The target is KLTH0F17930p from Lachancea, or possibly one domain of it.

Target sequence: MCPGVLVCRKQLFGTASLHNIVPSELSHGWEPQVELFEGLICVCELMSKNDDIPWYRIVFEWQDGGGEKRQGQVKFFGQTAIMKGTIDLNKTVKNREEWFEILMECSDQRSVALELRIKDIREDQNFRDLLFRIREEYEMIDEMMGESDDFGDFIG

Starting nanobody (both chains are numbered sequentially): QVQLVESGGGLVQAGGSLRLSCAASGRLSDFNAVGWFRQAQGKEREFVATILLFNGRAYYTNSVKGRFTISRDDATNTVYLQMNSLKPEDTAIYYCAATDRPSSRGLRSAGVYDYWGQGTQVTVSS

Predicted complex (target, then binder):
């Protein structure tokens, strides 16, 4: 769920899991990795106010399919902050080869890094492809801003 | 083997409109981007506009922003360039170009595009 923001487009990437990240110095069995979530991952393209720069948010939603989940009707689990450019993208999702480090937004302007894995290899590749295309788009936007900076064009 | 065929060029008076078409021999969804470039007499080929097919967003060089609109029709595998409020400086050969791979070098560079049409002449008289 993308609360309070108009969503232009939503793309599902199937089932994902989120785990706590255990620092390597603490990984010797005293802080085991724990599955915090298993459910749907989607990427939402959001309507920005000036409509010139696309915004994105990664959202995690519980999957309907169990009795308790059906009765609870809670879909939303968590989400990243809104990504508004290359810096946000790099901060929010980091490629760790076989998994992603993802920066999840908490209720208090706090964030927590989690281990993201997408279960289906084809959906994992689709997700990686989308992130690369989003980065390419932001880099093109950055280039266009730089090429128009003889100041006469953007002041007029 | 992908082929791109432009059409819709011609002669028009300043302030007029033209719509260029770029028909692709393959599915548009197989491309990363489809763009338009133009080359005026004695000048280098320059970027005009591109559409990113994964999200449908279009990007324009500043001199055409607000006047030109790029769009697509997936049923006919065609990309359009609607050119309004044409000026004599818009006179050029217009080329459709496509790439089927993401590139780190930026989609405003002609060198990123692997497939090119033959070009269509647009002439805007004063």
């Amino acid at each position: 769920m993308c609360p309070g923001v108009l969503v232009c487009r939503k793309q599902l990437f199937g089932t994902a899991s989120l785990h706590n990240i255990v620092p390597s110095e603490l990984s010797h069995g005293w802080e085991p990795q724990v599955e915090l979530f298993e459910g749907l991952i989607c990427v939402c393209e959001l309507m920005s106010k000036n409509d010139d720069i696309p915004w994105y948010r990664i959202v995690f939603e519980w999957q309907d399919g169990g009795g308790e989940k059906r009765q609870g009707q809670v879909k939303f689990f968590g989400q990243t902050a809104i990504m508004k450019g290359t810096i946000d993208l790099n901060k929010t999702v980091k490629n760790r080869e076989e998994w992603f480090e993802i920066l999840m937004e908490c209720s208090d302007q706090r964030s927590v890094a989690l281990e993201l894995r997408i279960k289906d290899i084809r959906e994992d590749q689709n997700f990686r492809d989308l992130l690369f295309r989003i980065r390419e788009e932001y880099e093109m936007i950055d280039e266009m801003m730089g090429e128009s900076d003889d100041f006469g064009d953007f002041i007029g | 083997q992908v082929q791109l065929v432009e059409s819709g060029g011609g002669l028009v008076q300043a302030g007029g409109s033209l719509r260029l078409s770029c028909a692709a021999s393959g599915r548009l969804s197989d491309f990363n981007a489809v763009g338009w470039f133009r080359q005026a007499q004695g000048k280098e080929r320059e970027f005009v506009a591109t559409i990113l097919l994964f999200n449908g967003r279009a990007y324009y060089t500043n001199s055409v922003k607000g006047r030109f609109t790029i769009s697509r029709d997936d049923a006919t595998n065609t990309v359009y360039l609607q050119m309004n409020s044409l000026k004599p400086e818009d006179t050029a050969i217009y080329y459709c170009a496509a790439t089927d791979r993401p590139s780190s070098r930026g989609l405003r560079s002609a060198g990123v595009y692997d497939y090119w049409g033959q070009g269509t002449q647009v002439t805007v008289s004063s």

Every structure here is computed, and every verdict on binding is a prediction from the modeled interface rather than a measurement.

## Mutant 1: F54M and P102V

Q: If F54M and P102V are the only differences from the reference (the best design so far, here the starting one), does predicted binding stay the same?

A: No, it drops sharply. In the reference, the binder's F54 in CDR2 rests against L130, R133 and I134 on a target helix, while P102 in CDR3 meets the target's F132. The mutant has no reliable modeled pose. Giving up either the aromatic ring or the rigid proline could be responsible.

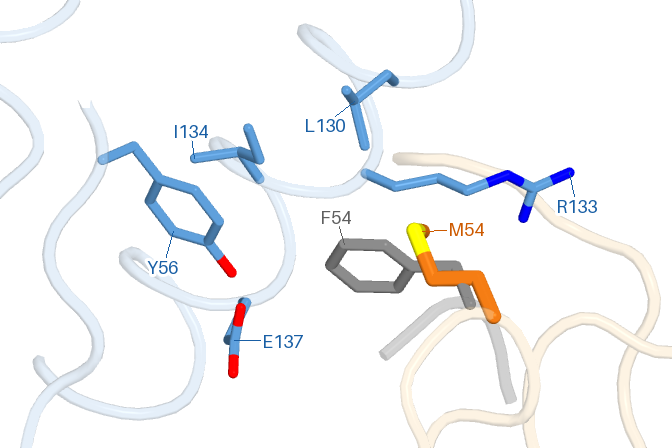
F54M laid onto the reference pose near target L130, R133 and I134, with the old side chain gray, the new one orange and target residues blue. Each close-up shows one of several predicted models, with close polar atoms joined by dashes; the description keeps to bonds found in a majority of the models.

## Mutant 2: N32Y

Q: Is N32Y worth synthesizing if I want tighter binding?

A: No, it is predicted to bind worse. N32 in CDR1 hydrogen bonds to the target's R133 and E136. With tyrosine, the model cannot place the binder with confidence, perhaps because the ring is too bulky for a site that suits a short amide.

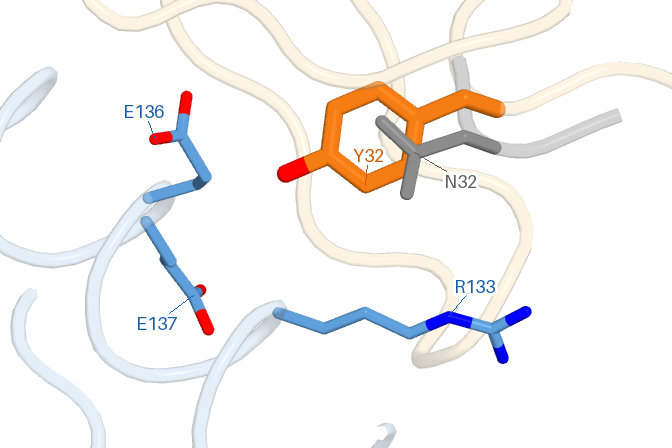
N32Y with target R133, E136 and E137.

## Mutant 3: F54G and L107F

Q: I'm planning to introduce F54G and L107F. What happens to binding?

A: Predicted binding falls steeply. Glycine removes the ring that lies against the target's L130, R133 and I134. Phenylalanine enlarges the CDR3 leucine that sits against E136 and M140. No dependable pose emerges, and either mutation could be the cause.

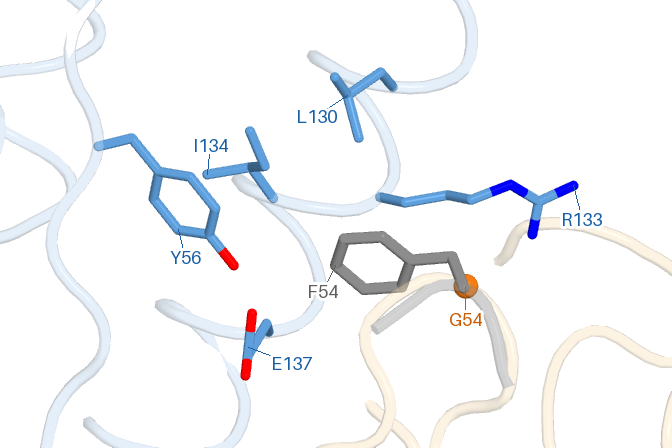
F54G laid onto the reference pose near target L130, R133 and I134.

## Mutant 4: Y59R and G106S

Q: With Y59R and G106S as the only changes, would binding hold steady?

A: No, a large decrease is predicted. Y59 in CDR2 hydrogen bonds to the target's E137 and lies across M140, I141 and M144, whereas G106 in CDR3 only grazes E143. The mutant's pose is uncertain. Losing the tyrosine's broad contact is the likelier cause, though this pair cannot establish that.

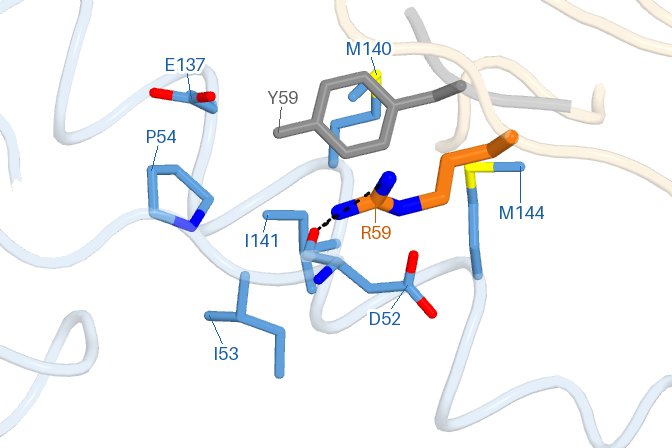
Y59R with target E137, M140, I141 and M144.

## Mutant 5: S104G and G111S

Q: Is the mutant with S104G and G111S worth making for tighter binding?

A: Yes, it is predicted to bind better. S104 only brushes the target's E139, but G104 makes a backbone hydrogen bond to E136, and the neighboring binder residue S103 gains a hydrogen bond to E136 too. Glycine may let CDR3 bend closer to the helix. Position 111 has no steady target contact before or after, but it could influence the loop, so the credit stays with the pair. Both mutations enter the reference.

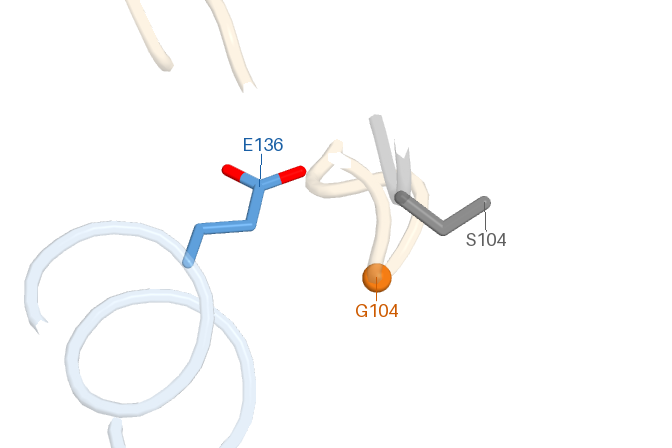
S104G with target E136.

## Mutant 6: D100N

Q: Suppose I introduce D100N. What happens to binding?

A: It is predicted to weaken greatly. Neither residue at this CDR3 position touches the target steadily. Yet the binder's P102 loses contact with the target's R133, and G104 loses its backbone hydrogen bond to E136. The aspartate probably helps hold the loop in shape, in a way the neutral amide cannot.

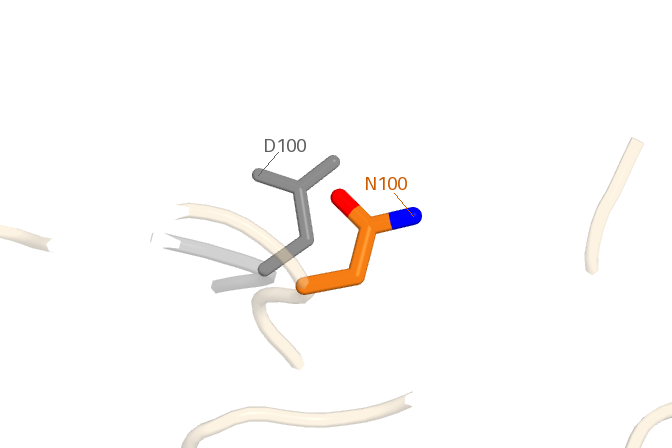
D100N, with no target residue close enough to be drawn.

## Mutant 7: R57K

Q: If R57K is the only difference from the reference, is binding unchanged?

A: No, the prediction is far worse. In this reference, R57 in CDR2 forms salt bridges with the target's D52 and E137, hydrogen bonds to the D52 backbone, and leans on M47 and P54. The lysine mutant has no trustworthy pose. Positive charge alone seems insufficient: arginine's flat, branched tip can engage several partners at once.

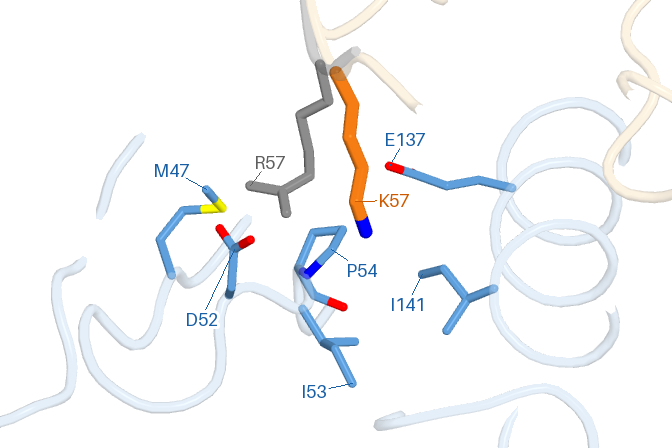
R57K laid onto the reference pose near target M47, D52, P54 and E137.

## Mutant 8: G106L

Q: Would G106L be worth synthesizing to tighten binding?

A: Probably not, as predicted binding is about the same. Leucine turns glycine's glancing contact with the target's E139 and E143 into real packing, but the binder's R108 loses its salt bridge with E147. The gain and loss may cancel, and the reference keeps glycine.

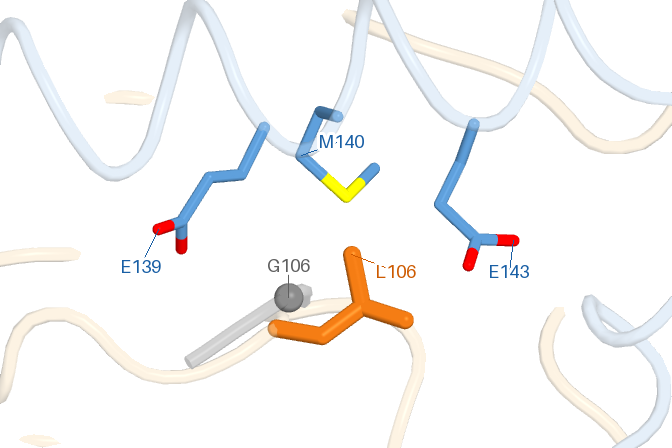
G106L with target E139, M140 and E143.

## Mutant 9: R105L

Q: I plan to try R105L. How does binding respond?

A: It decreases in the model. R105 in CDR3 makes only faint contact with the target's E136 and E139, and leucine just skims E136. The contacts explain little, but a positive charge near these glutamates may help even without a steady salt bridge.

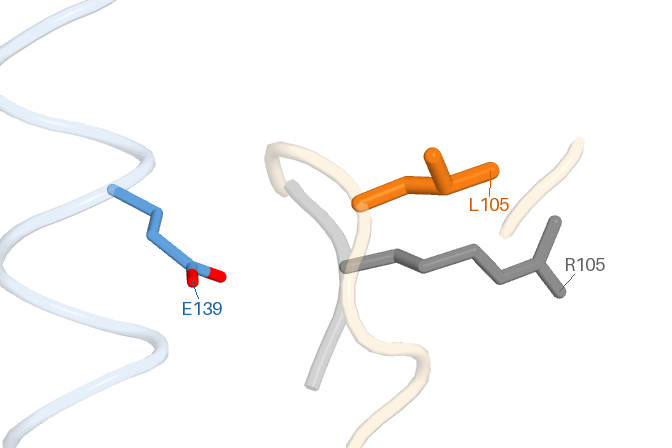
R105L with target E139.

## Mutant 10: G106S

Q: If G106S alone separates a mutant from the reference, does binding stay the same?

A: No, it is predicted to increase. Where glycine hardly reaches the target's E139 and E143, serine rests against E139 and hydrogen bonds to E143, although the binder's F54 loses contact with I134. A small hydroxyl seems to suit this acidic patch better than leucine does. The result also points toward Y59R as the problem in mutant 4, though that had a different background. G106S joins the reference.

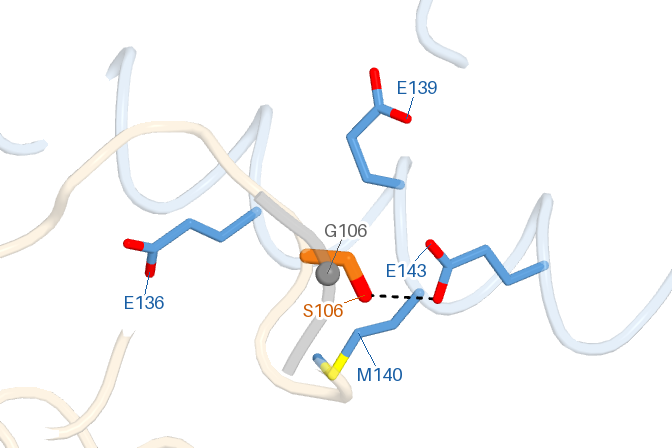
G106S with target E136, E139, M140 and E143.

## Mutant 11: L107S

Q: Is L107S worth making if my goal is tighter binding?

A: No, the model expects weaker binding. Leucine fits against the target's E136 and M140, while serine scarcely reaches them. The binder's R108 also loses its packing and salt bridge with E143. F54 regains I134 and R57 gains a salt bridge and hydrogen bond to the target's D51, but these apparently fail to compensate.

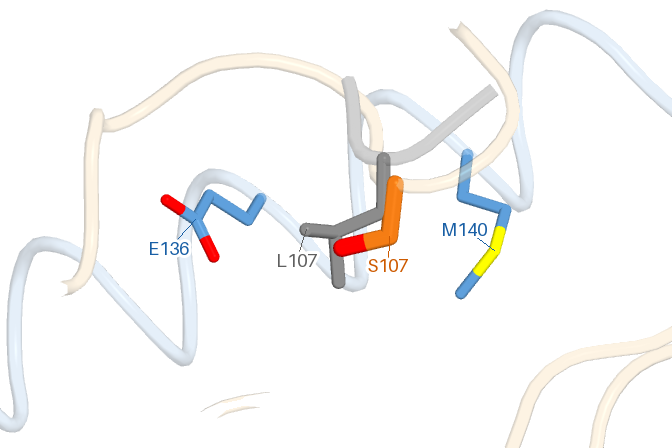
L107S with target E136 and M140.

## Mutant 12: F54W

Q: What happens to binding if I introduce F54W?

A: Predicted binding increases. Tryptophan contacts the same target residues as phenylalanine, L130 and R133, and its larger ring may cover them more fully. Elsewhere, the binder's R57 gains a hydrogen bond to the target's Y56, while S103 loses the bond to E136 that it gained earlier. F54W is carried into the reference.

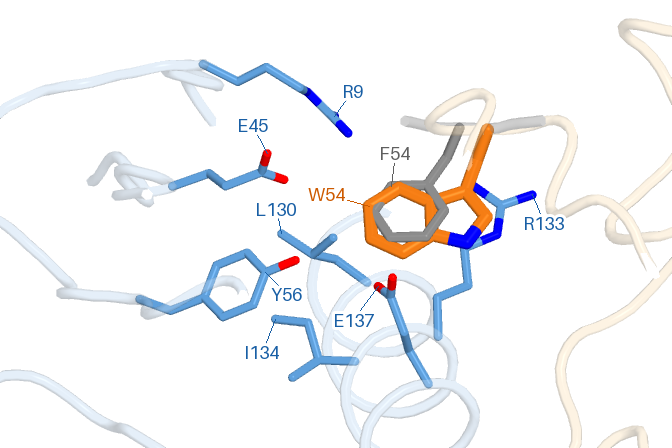
F54W with target Y56, L130, R133 and I134.

## Mutant 13: L107K

Q: With L107K as the only change, would binding remain the same?

A: No, it is predicted to decrease. Lysine keeps leucine's contacts with the target's E136 and M140 and adds a salt bridge to E136. The binder's L52 also gains contact with M140, and S106 with E139. These additions do not explain the loss. One possibility is that burying a charge beside methionine costs more than the bridge returns.

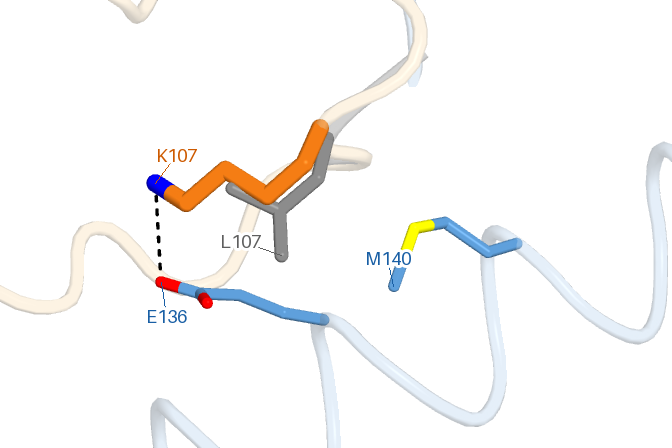
L107K with target E136 and M140.

## Mutant 14: W54Y

Q: Should I synthesize W54Y for tighter binding?

A: No, its predicted binding is weaker. Tyrosine keeps contact with the target's R133 and adds a hydrogen bond to E137, but it gives up L130. The binder's R57 loses its hydrogen bond to Y56, while S106 gains contact with E139. Nonpolar coverage seems to count for more at position 54 than an extra polar bond.

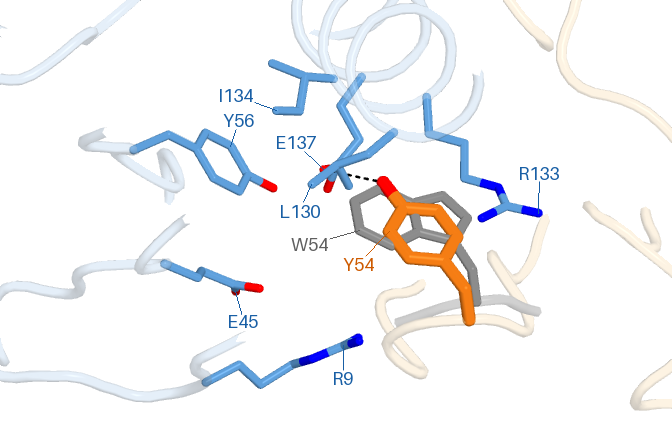
W54Y with target Y56, L130, R133 and E137.

## Mutant 15: L52K

Q: I'm considering L52K. What does it do to binding?

A: Predicted binding drops a long way. L52 in CDR2 lies against the target's E137. Lysine instead forms a salt bridge with E136 and a hydrogen bond to the R133 backbone. Meanwhile, the binder's R57 loses its bond to Y56, and Y59 loses contact with I141. The long, charged side chain probably disturbs how CDR2 sits.

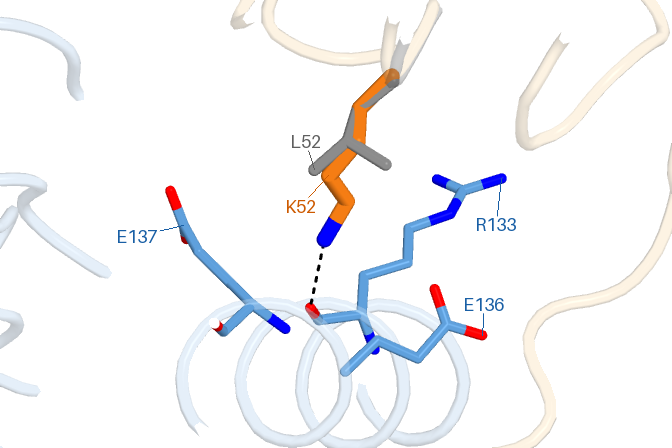
L52K with target R133, E136 and E137.

## Mutant 16: R101Q

Q: If R101Q is the only difference from the reference, does binding remain the same?

A: Yes, it is predicted to stay about the same. R101 in CDR3 forms a salt bridge with the target's D129, whereas glutamine only brushes E136. The bridge apparently adds little, perhaps because water competes for both charges. The reference keeps arginine.

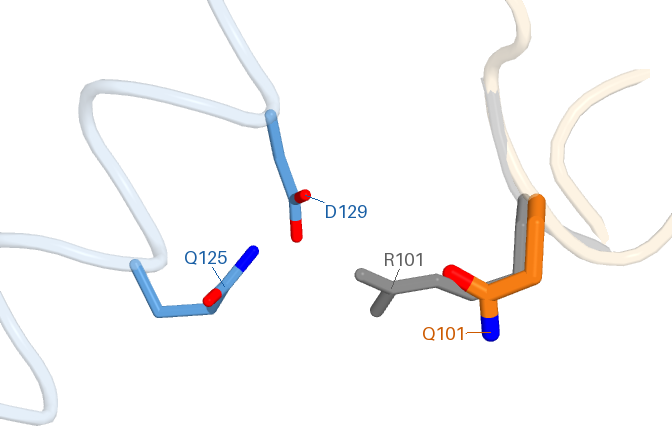
R101Q with target Q125 and D129.

## What this target wants

The best design overall is mutant 12, which carries F54W, S104G, G106S and G111S. It has a confidently modeled interface and is predicted to bind far better than the starting nanobody.

Final sequence: QVQLVESGGGLVQAGGSLRLSCAASGRLSDFNAVGWFRQAQGKEREFVATILLWNGRAYYTNSVKGRFTISRDDATNTVYLQMNSLKPEDTAIYYCAATDRPSGRSLRSASVYDYWGQGTQVTVSS

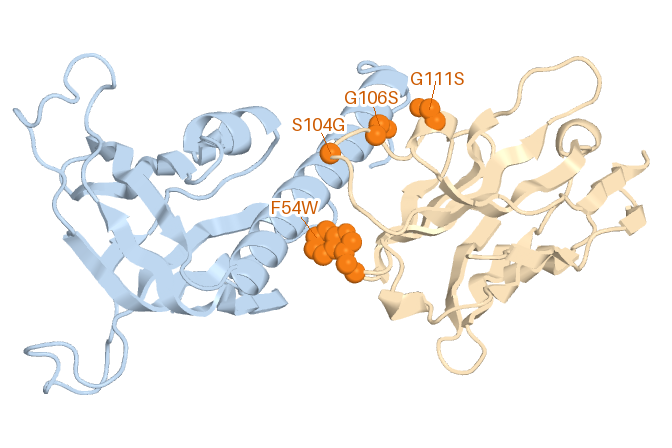
The final complex, with the target pale blue, the binder pale orange and the side chains that differ from the start as orange spheres.

The predictions favor a binder that covers the nonpolar patches of the target's acidic helix and places suitable polar groups around them. In CDR2, that means tryptophan at 54 against target L130 and R133, leucine at 52 against E137, and probably tyrosine at 59 over M140 and I141. Arginine at 57 links the helix's E137 to the strand residues E45, P54 and Y56. In CDR1, the small amide of N32 reaches target R133 and E136.

In CDR3, the predictions favor G104 (tested together with S111) for backbone bonding to target E136, serine at 106 for E143, and leucine at 107 against M140. D100 and R105 are worth keeping despite little direct contact, while position 101 tolerates glutamine. R108, never mutated, bridges to target E143 and E147.

The predictions argue against adding bulk at 32, shrinking 107, or trusting conservative swaps such as D100N and R57K. They also discourage replacing the leucines at 52 and 107 with lysine: each swap gains a salt bridge to the target's E136, yet each is predicted to bind worse.